# Mutating a nanobody against a Streptomyces DUF4440 protein

The target is a DUF4440 domain-containing protein from Streptomyces.

Target sequence: MTATDDERIQGLWDAMARGWAEGDAHSFAAVFAEDCDFTTVRGEKPPGRAGIAAGHDQLFRTAYRSTRLDARVQSIRYPRPDLATVNVESTVVASDGTSLARTHALAVVERDVAAGADGAWRITAFHNMVPAPRPATPPASEN

Starting nanobody, numbered sequentially along the chain: EVQLVESGGGVVQPGGSLRLSCVASRIDVEDSFMAWYRQTPGNQRDWLATIGLFDQTFYADSVKGRFTVSRDNAKNTVYLQMNSLRPEDTALYYCRDVINDYWGQGTLVTVSS

The two are predicted to dock like this:
């Protein structure tokens, strides 16, 4: 059975999560195009795959050491057969199972048409965000 | 190296409120994931709440809606506001720096009539 485009695109996030769990910034960044247009949750724009790798290497050595990435692809849309937009929610989870961060991203993914039908999908743009906090629920005794 | 000092524990009646504080030194609380845990005798520490990047917060189901974690970066302090307290909330409460895996000494909360 040949994998569907949905399955191949999901595979990008699976590979990203494996690189993250290993703390391997090179493997993590491999799913991004060399010149990927990446925007961090802080609005910073690391230069391409190399910048993405360098930034995540620092995180894997510090704040995200020994964490895993639980990514959930929420939608995939195909404006063109070789171009997709992907909405994903990601949670960074500590080794004891607690959540450390939740992000949402819009990604643009493209298949390499120059390689024909066997072209790999890659993330060519990635815009990350942190959802705003919701107000706390009032205490039950005050209702 | 890192020191976390919890305070604000005490005795309170069921339905009451209490605010715990965790003062940190040698780290900036805004640069870490800070969490609250509690422990009863003979049991493992139970995770309650975490505050992280951009003041994102996460809560265990058992305390969601009753407890609120927050921080004051100028005072290098993390807070746990506990409302609608129940006798089963009686425990030793700990603050943790998740990145560096440092723990405070704990502050005792007793909820009893």
């Amino acid at each position: 059975m040949t994998a569907t485009d949905d399955e191949r695109i999901q595979g990008l996030w699976d590979a990203m999560a494996r690189g993250w769990a290993e703390g391997d910034a090179h493997s993590f960044a491999a799913v991004f195009a060399e010149d990927c247009d990446f925007t961090t949750v802080r609005g910073e724009k690391p230069p391409g795959r190399a910048g993405i790798a360098a930034g995540h290497d620092q995180l894997f050595r510090t704040a995200y050491r020994s964490t895993r990435l639980d990514a959930r692809v929420q939608s995939i849309r195909y404006p063109r057969p070789d171009l997709a937009t992907v909405n994903v929610e990601s949670t960074v989870v500590a080794s004891d199972g607690t959540s450390l961060a939740r992000t949402h991203a819009l990604a643009v993914v493209e298949r390499d048409v120059a390689a024909g039908a066997d072209g790999a999908w890659r993330i060519t743009a990635f815009h990350n965000m942190v959802p705003a906090p919701r107000p706390a629920t009032p205490p039950a005794s005050e209702n | 190296e890192v020191q976390l000092v919890e305070s604000g524990g005490g005795v309170v009646q069921p339905g009451g409120s209490l605010r715990l504080s965790c003062v940190a030194s040698r780290i900036d609380v805004e640069d870490s994931f800070m969490a609250w845990y509690r422990q009863t005798p003979g049991n493992q520490r139970d995770w309650l709440a975490t505050i992280g990047l951009f003041d994102q917060t996460f809560y265990a189901d058992s305390v969601k809606g009753r407890f609120t974690v927050s921080r004051d970066n100028a005072k290098n302090t993390v807070y746990l506001q506990m409302n609608s307290l129940r006798p089963e909330d009686t425990a030793l409460y700990y603050c943790r720096d998740v990145i560096n895996d440092y723990w405070g000494q704990g502050t005792l909360v007793t909820v009893s009539s």

Nothing here is tested in the laboratory: all structures and all effects on binding are computed predictions.

## Design 1: R to N at position 96

Changing R to N at position 96 of the binder produces far looser predicted binding than the starting design. The binder's R96, in CDR3, forms a salt bridge with the target's D96, whereas the mutant cannot be placed reliably on the target. Asparagine is shorter and uncharged, so losing this ion pair is the likely cause. The arginine stays.

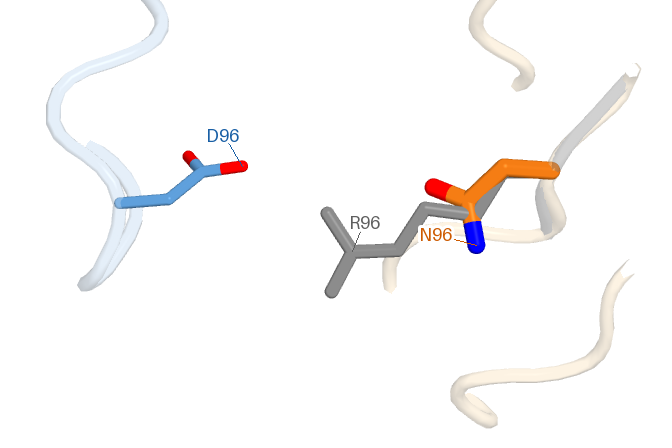
R to N at position 96, overlaid on the earlier pose near target D96, with the old side chain gray, the new one orange and target residues blue. These views use one predicted model apiece and draw its polar contacts as dashes; a bond that most other predictions lack is treated as absent in the text.

## Design 2: F to L at position 54

F to L at position 54 is a large predicted improvement on the starting design. In CDR2, F54 rests against the target's V41, R42 and V130, and leucine keeps the valine contacts. Elsewhere, the binder's T50 now meets target T98, and its L53 forms a backbone-to-backbone hydrogen bond with target L100. A smaller, more flexible hydrophobic side chain may let the loop settle closer. This becomes the best design so far.

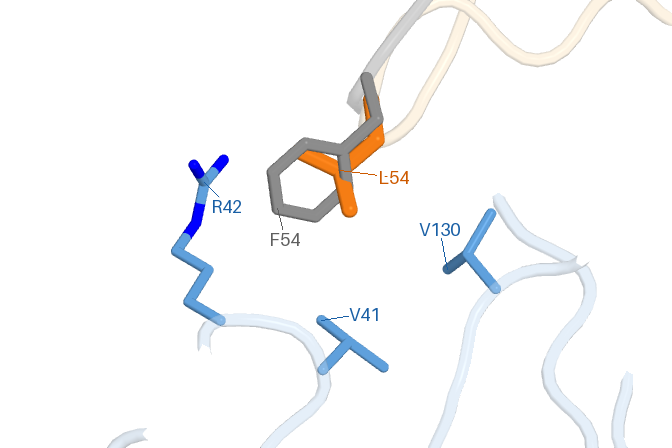
F to L at position 54, with target V41, R42 and V130.

## Design 3: L to A at position 54 and I to Y at position 99

With L to A at position 54 and I to Y at position 99, the binder is predicted to fall far short of the best design so far. Beforehand, L54 covers target V41 and V130, while I99 in CDR3 touches target A63. Afterward, no dependable binding arrangement emerges. Alanine may be too short, tyrosine too bulky, or both. The two effects cannot be separated, and neither mutation is kept.

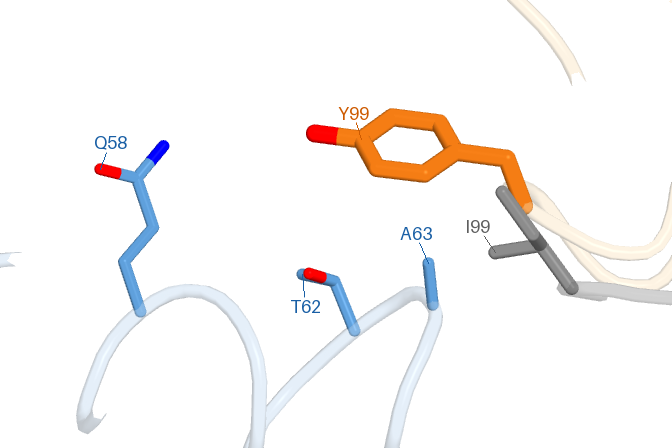
I to Y at position 99, with target Q58, T62 and A63.

## Design 4: L to S at position 53

Predicted binding deteriorates sharply after L to S at position 53. This CDR2 leucine lies against target A101 and V130, and its backbone hydrogen-bonds to target L100. With serine, the binder's placement becomes uncertain. Serine could still offer the backbone bond, which suggests that the nonpolar side chain is what is missed. L53 remains.

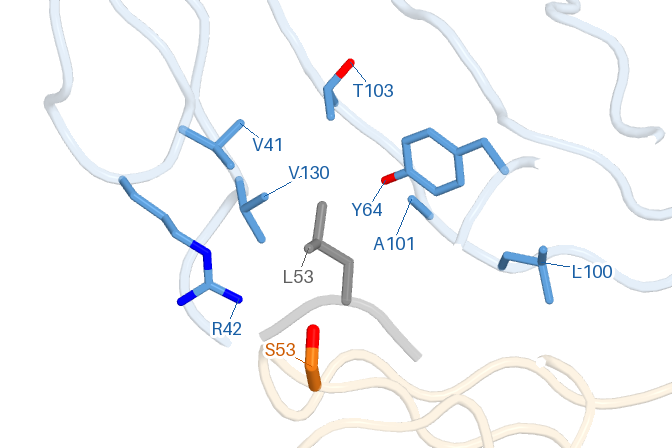
L to S at position 53, overlaid on the earlier pose among target residues including V41, L100, A101 and V130.

## Design 5: L to Y at position 54

The model suggests that L to Y at position 54 leaves affinity much lower than before. Leucine's contacts with target V41 and V130 give way to a complex with no well-defined geometry. Tyrosine brings back an aromatic ring and adds a hydroxyl. Since leucine also beats phenylalanine, this patch seems to prefer a medium-sized aliphatic side chain, and L54 is retained.

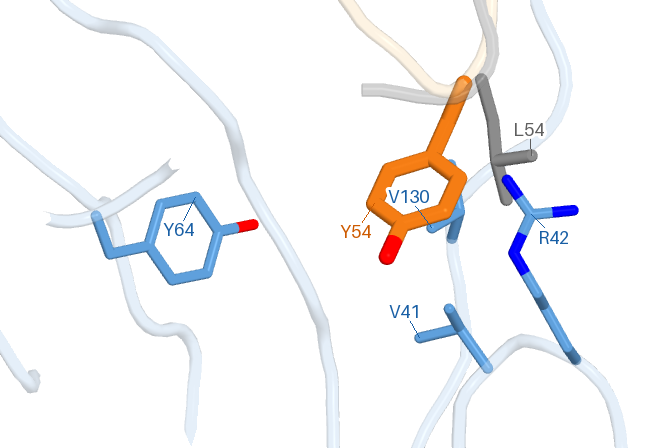
L to Y at position 54, with target V41, R42, Y64 and V130.

## Design 6: G to W at position 52

G to W at position 52 is predicted to strongly disfavor complex formation. The binder's G52, in CDR2, only grazes target L100, and the tryptophan version finds no convincing fit. A light contact need not mean spare room: the large indole ring may crowd the interface, or the loop may depend on glycine's backbone freedom. The mutation is dropped.

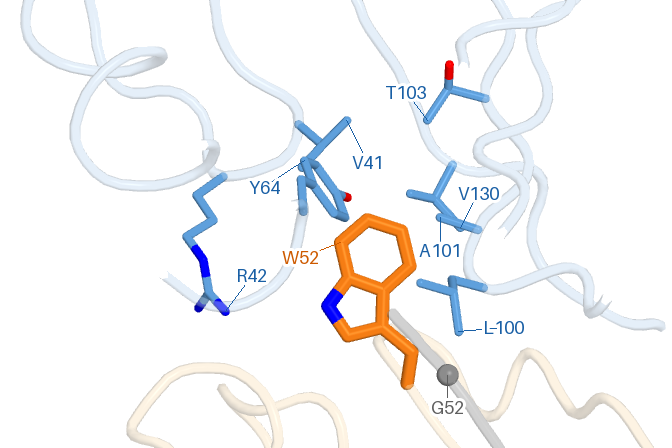
G to W at position 52, with target residues including V41, Y64, L100 and A101.

## Design 7: F to Y at position 58

Compared with the best design so far, F to Y at position 58 gives much weaker predicted binding. The binder's F58, in CDR2, lies along target S99, L100, A101 and R102, but the tyrosine mutant cannot be positioned with confidence. The only addition is a hydroxyl, which may not fit or may be buried without a hydrogen-bond partner. Tyrosine is not adopted.

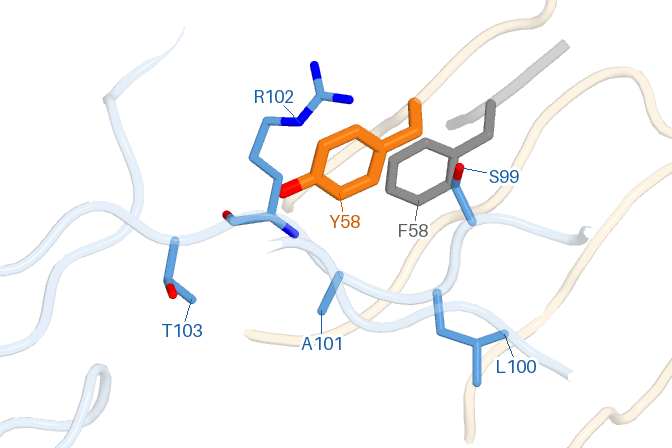
F to Y at position 58, beside the target segment from S99 to T103.

## Design 8: S to K at position 32

S to K at position 32 is a predicted step up from the best design so far. Neither serine nor lysine at this CDR1 position makes a lasting contact with the target, so the contacts do not explain the gain. K32 is carried forward alongside L54.

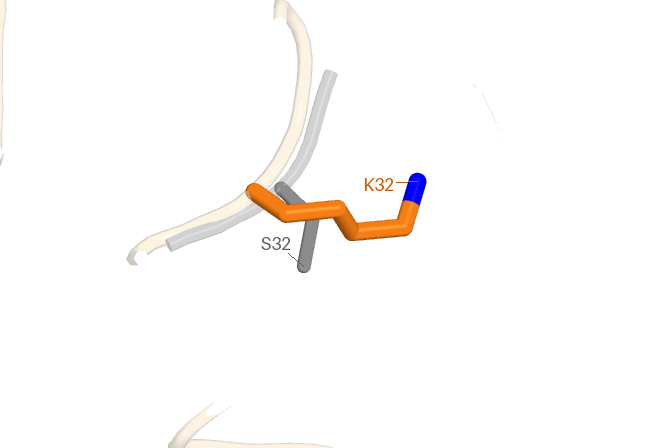
S to K at position 32, with no target residue near enough to be drawn.

## Design 9: Q to H at position 56

With Q to H at position 56, the binder is expected to underperform the best design so far by a wide margin. Q56, in CDR2, hydrogen-bonds to the backbone of target R102 and leans against both R102 and V130. Histidine yields no trustworthy complex. Although it can also form hydrogen bonds, its rigid ring probably cannot match glutamine's reach and angle. Q56 stays.

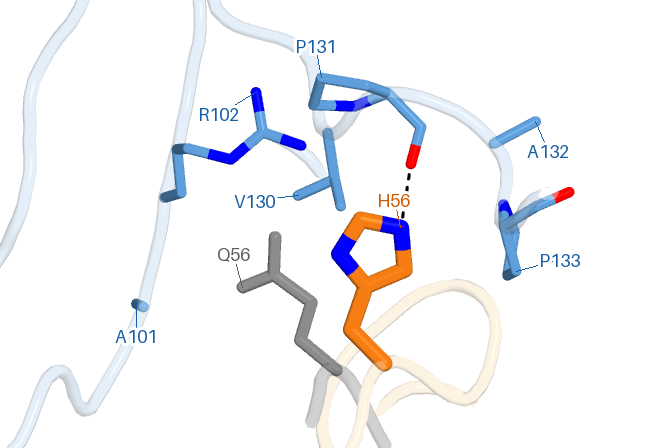
Q to H at position 56, with target residues including A101, R102, V130 and P131.

## Design 10: G to P at position 52

Modelled binding worsens greatly after G to P at position 52. Glycine's faint contact with target L100 is replaced by an unresolved binding mode. Proline is much smaller than tryptophan, but it restricts the backbone and removes an amide hydrogen. Together, the two results suggest that CDR2 needs glycine's small size, its flexibility, or both, and G52 is kept.

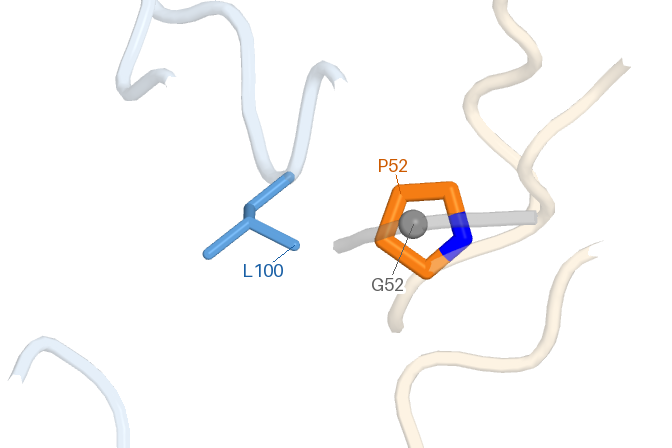
G to P at position 52, next to target L100.

## Design 11: V to I at position 29 and F to L at position 58

The model suggests that V to I at position 29, together with F to L at position 58, raises affinity. Position 29, in CDR1, has no persistent target contact with either residue. L58 covers the same target stretch as phenylalanine, S99 through R102.

The surrounding contacts shift. The binder's W47 now reaches target S99, and its T50 leaves target T98 to touch L100 and hydrogen-bond to the S99 backbone. Hydrogen bonds from binder Y37 to target D96 and from the binder's L53 backbone to target L100 disappear. A compact leucine may allow this rearrangement, but neither mutation is tried alone, so neither can take the credit. Both join the best design so far.

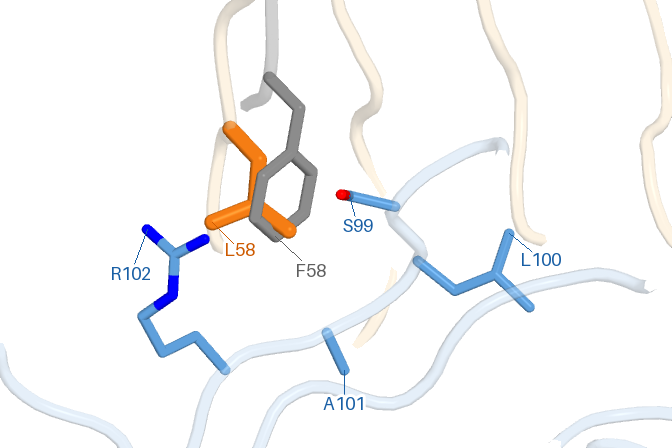
F to L at position 58, with target S99, L100, A101 and R102.

## Design 12: L to Y at position 53

L to Y at position 53 is predicted to make complex formation far less favorable. The binder's L53 now nestles against target V41, A101 and V130. Tyrosine keeps V41 and gains contact with R42, including a hydrogen bond, but loses A101 and V130. The new bond apparently cannot repay that loss. As with serine, the result points to a need for a snug nonpolar fit, and leucine stays.

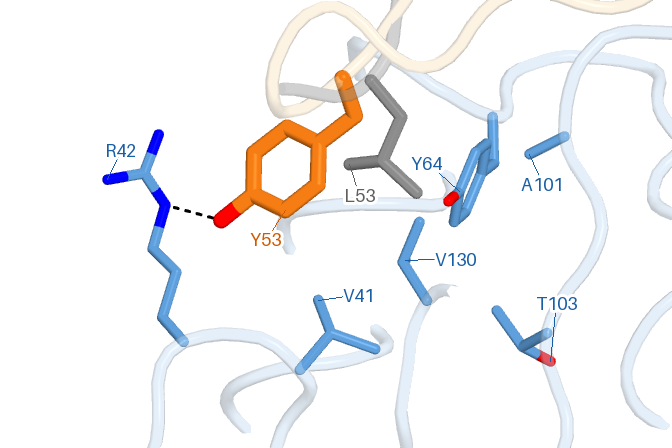
L to Y at position 53, with target residues including V41, R42, A101 and V130.

## Design 13: I to D at position 99

I to D at position 99 produces predicted binding about equal to that of the best design so far. The binder's I99 lies against target R65 and hydrogen-bonds to it through its own backbone. Aspartate keeps only the backbone bond and forms no salt bridge. Also lost are binder L58's contact with target R102, binder V98's contact with target T98, and binder N100's hydrogen bond to target R65. The contacts do not explain why these losses cost so little, though the side chain at 99 may be secondary to its backbone. With no gain, I99 remains.

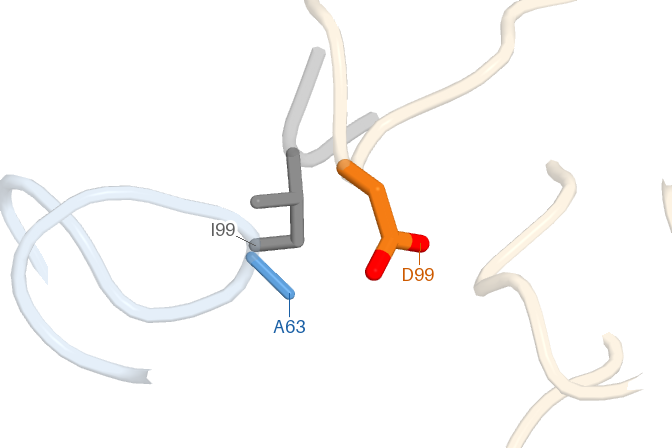
I to D at position 99 near target A63, with the earlier binder overlaid on the new pose.

## Design 14: V to A at position 98 and I to N at position 99

V to A at position 98 with I to N at position 99 is a predicted regression from the best design so far. The binder's V98, in CDR3, sits against target T98 and L100, whereas alanine only brushes L100. N99 loses both the contact and the backbone bond with target R65 and just skims target A63. The binder's N100 also loses its bond to R65. The tolerance of aspartate at 99 casts some suspicion on the shortened side chain at 98, but either mutation could contribute. Both are discarded.

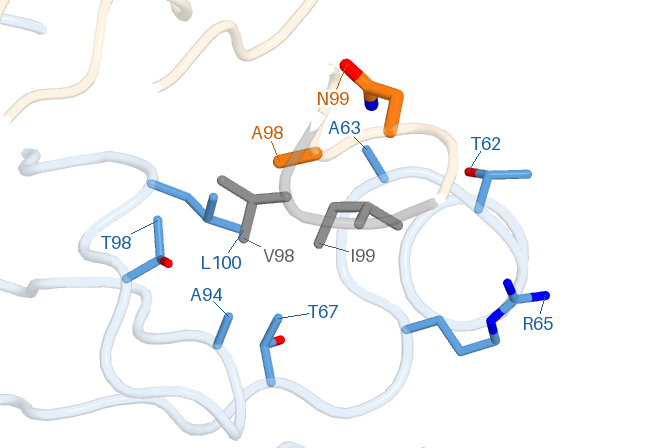
V to A at position 98 and I to N at position 99, with target residues including A63, R65, T98 and L100.

## Design 15: F to L at position 33

With F to L at position 33, the binder is predicted to do far worse than the best design so far. F33, in CDR1, spans target Y64 and L100, but leucine reaches only L100. CDR2 loses contacts too: binder T50 with target L100, L53 with target A101, and L54 with target V41. The ring probably both engages Y64 and supports the neighboring loop, so phenylalanine stays.

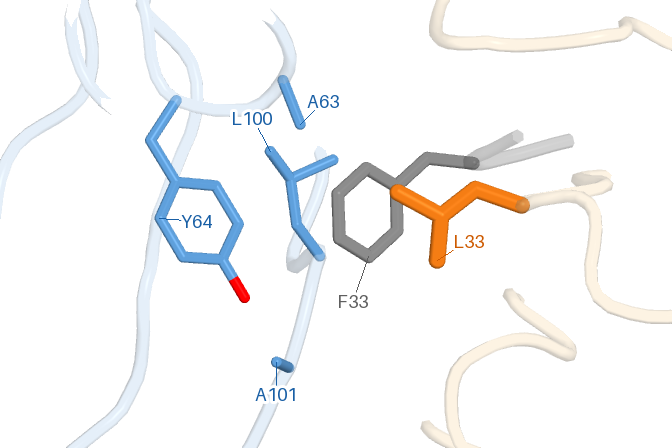
F to L at position 33, with target A63, Y64, L100 and A101.

## The final design

Design 11 is the best overall, with far better predicted binding than the start and a confidently modelled interface. It carries V to I at position 29, S to K at position 32, F to L at position 54 and F to L at position 58.

Final sequence: EVQLVESGGGVVQPGGSLRLSCVASRIDIEDKFMAWYRQTPGNQRDWLATIGLLDQTLYADSVKGRFTVSRDNAKNTVYLQMNSLRPEDTALYYCRDVINDYWGQGTLVTVSS

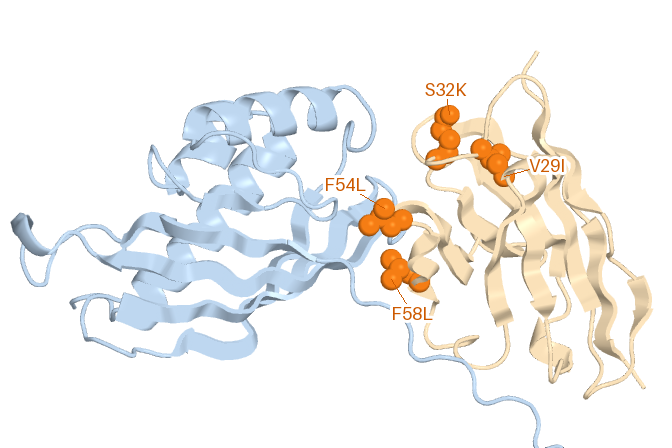
The final complex, with the target pale blue, the binder pale orange and the mutated side chains as orange spheres.

## What this target wants from a binder

The predictions favor well-fitted hydrophobic side chains around the target's L100, A101, V41 and V130. On the binder, that means leucines at 53 and 54 and an aromatic F33 bridging target Y64 and L100. The best design also has V98 against target T98 and L100, and L58 along target S99 to R102, although neither is tested alone.

Among polar contacts, the predictions favor binder R96 paired with target D96 and binder Q56 bonded to the target's R102 backbone. Binder T50 and the backbone at 99 add hydrogen bonds to target S99 and R65, and position 99 accepts either isoleucine or aspartate. Away from the interface, K32 helps for unexplained reasons, while I29's own contribution is unknown.

The predictions argue against tyrosine at binder positions 53, 54 or 58, serine at 53, histidine at 56, asparagine at 96, leucine at 33, and tryptophan or proline in place of G52. Across CDR2, they favor a close, compact fit over added bulk.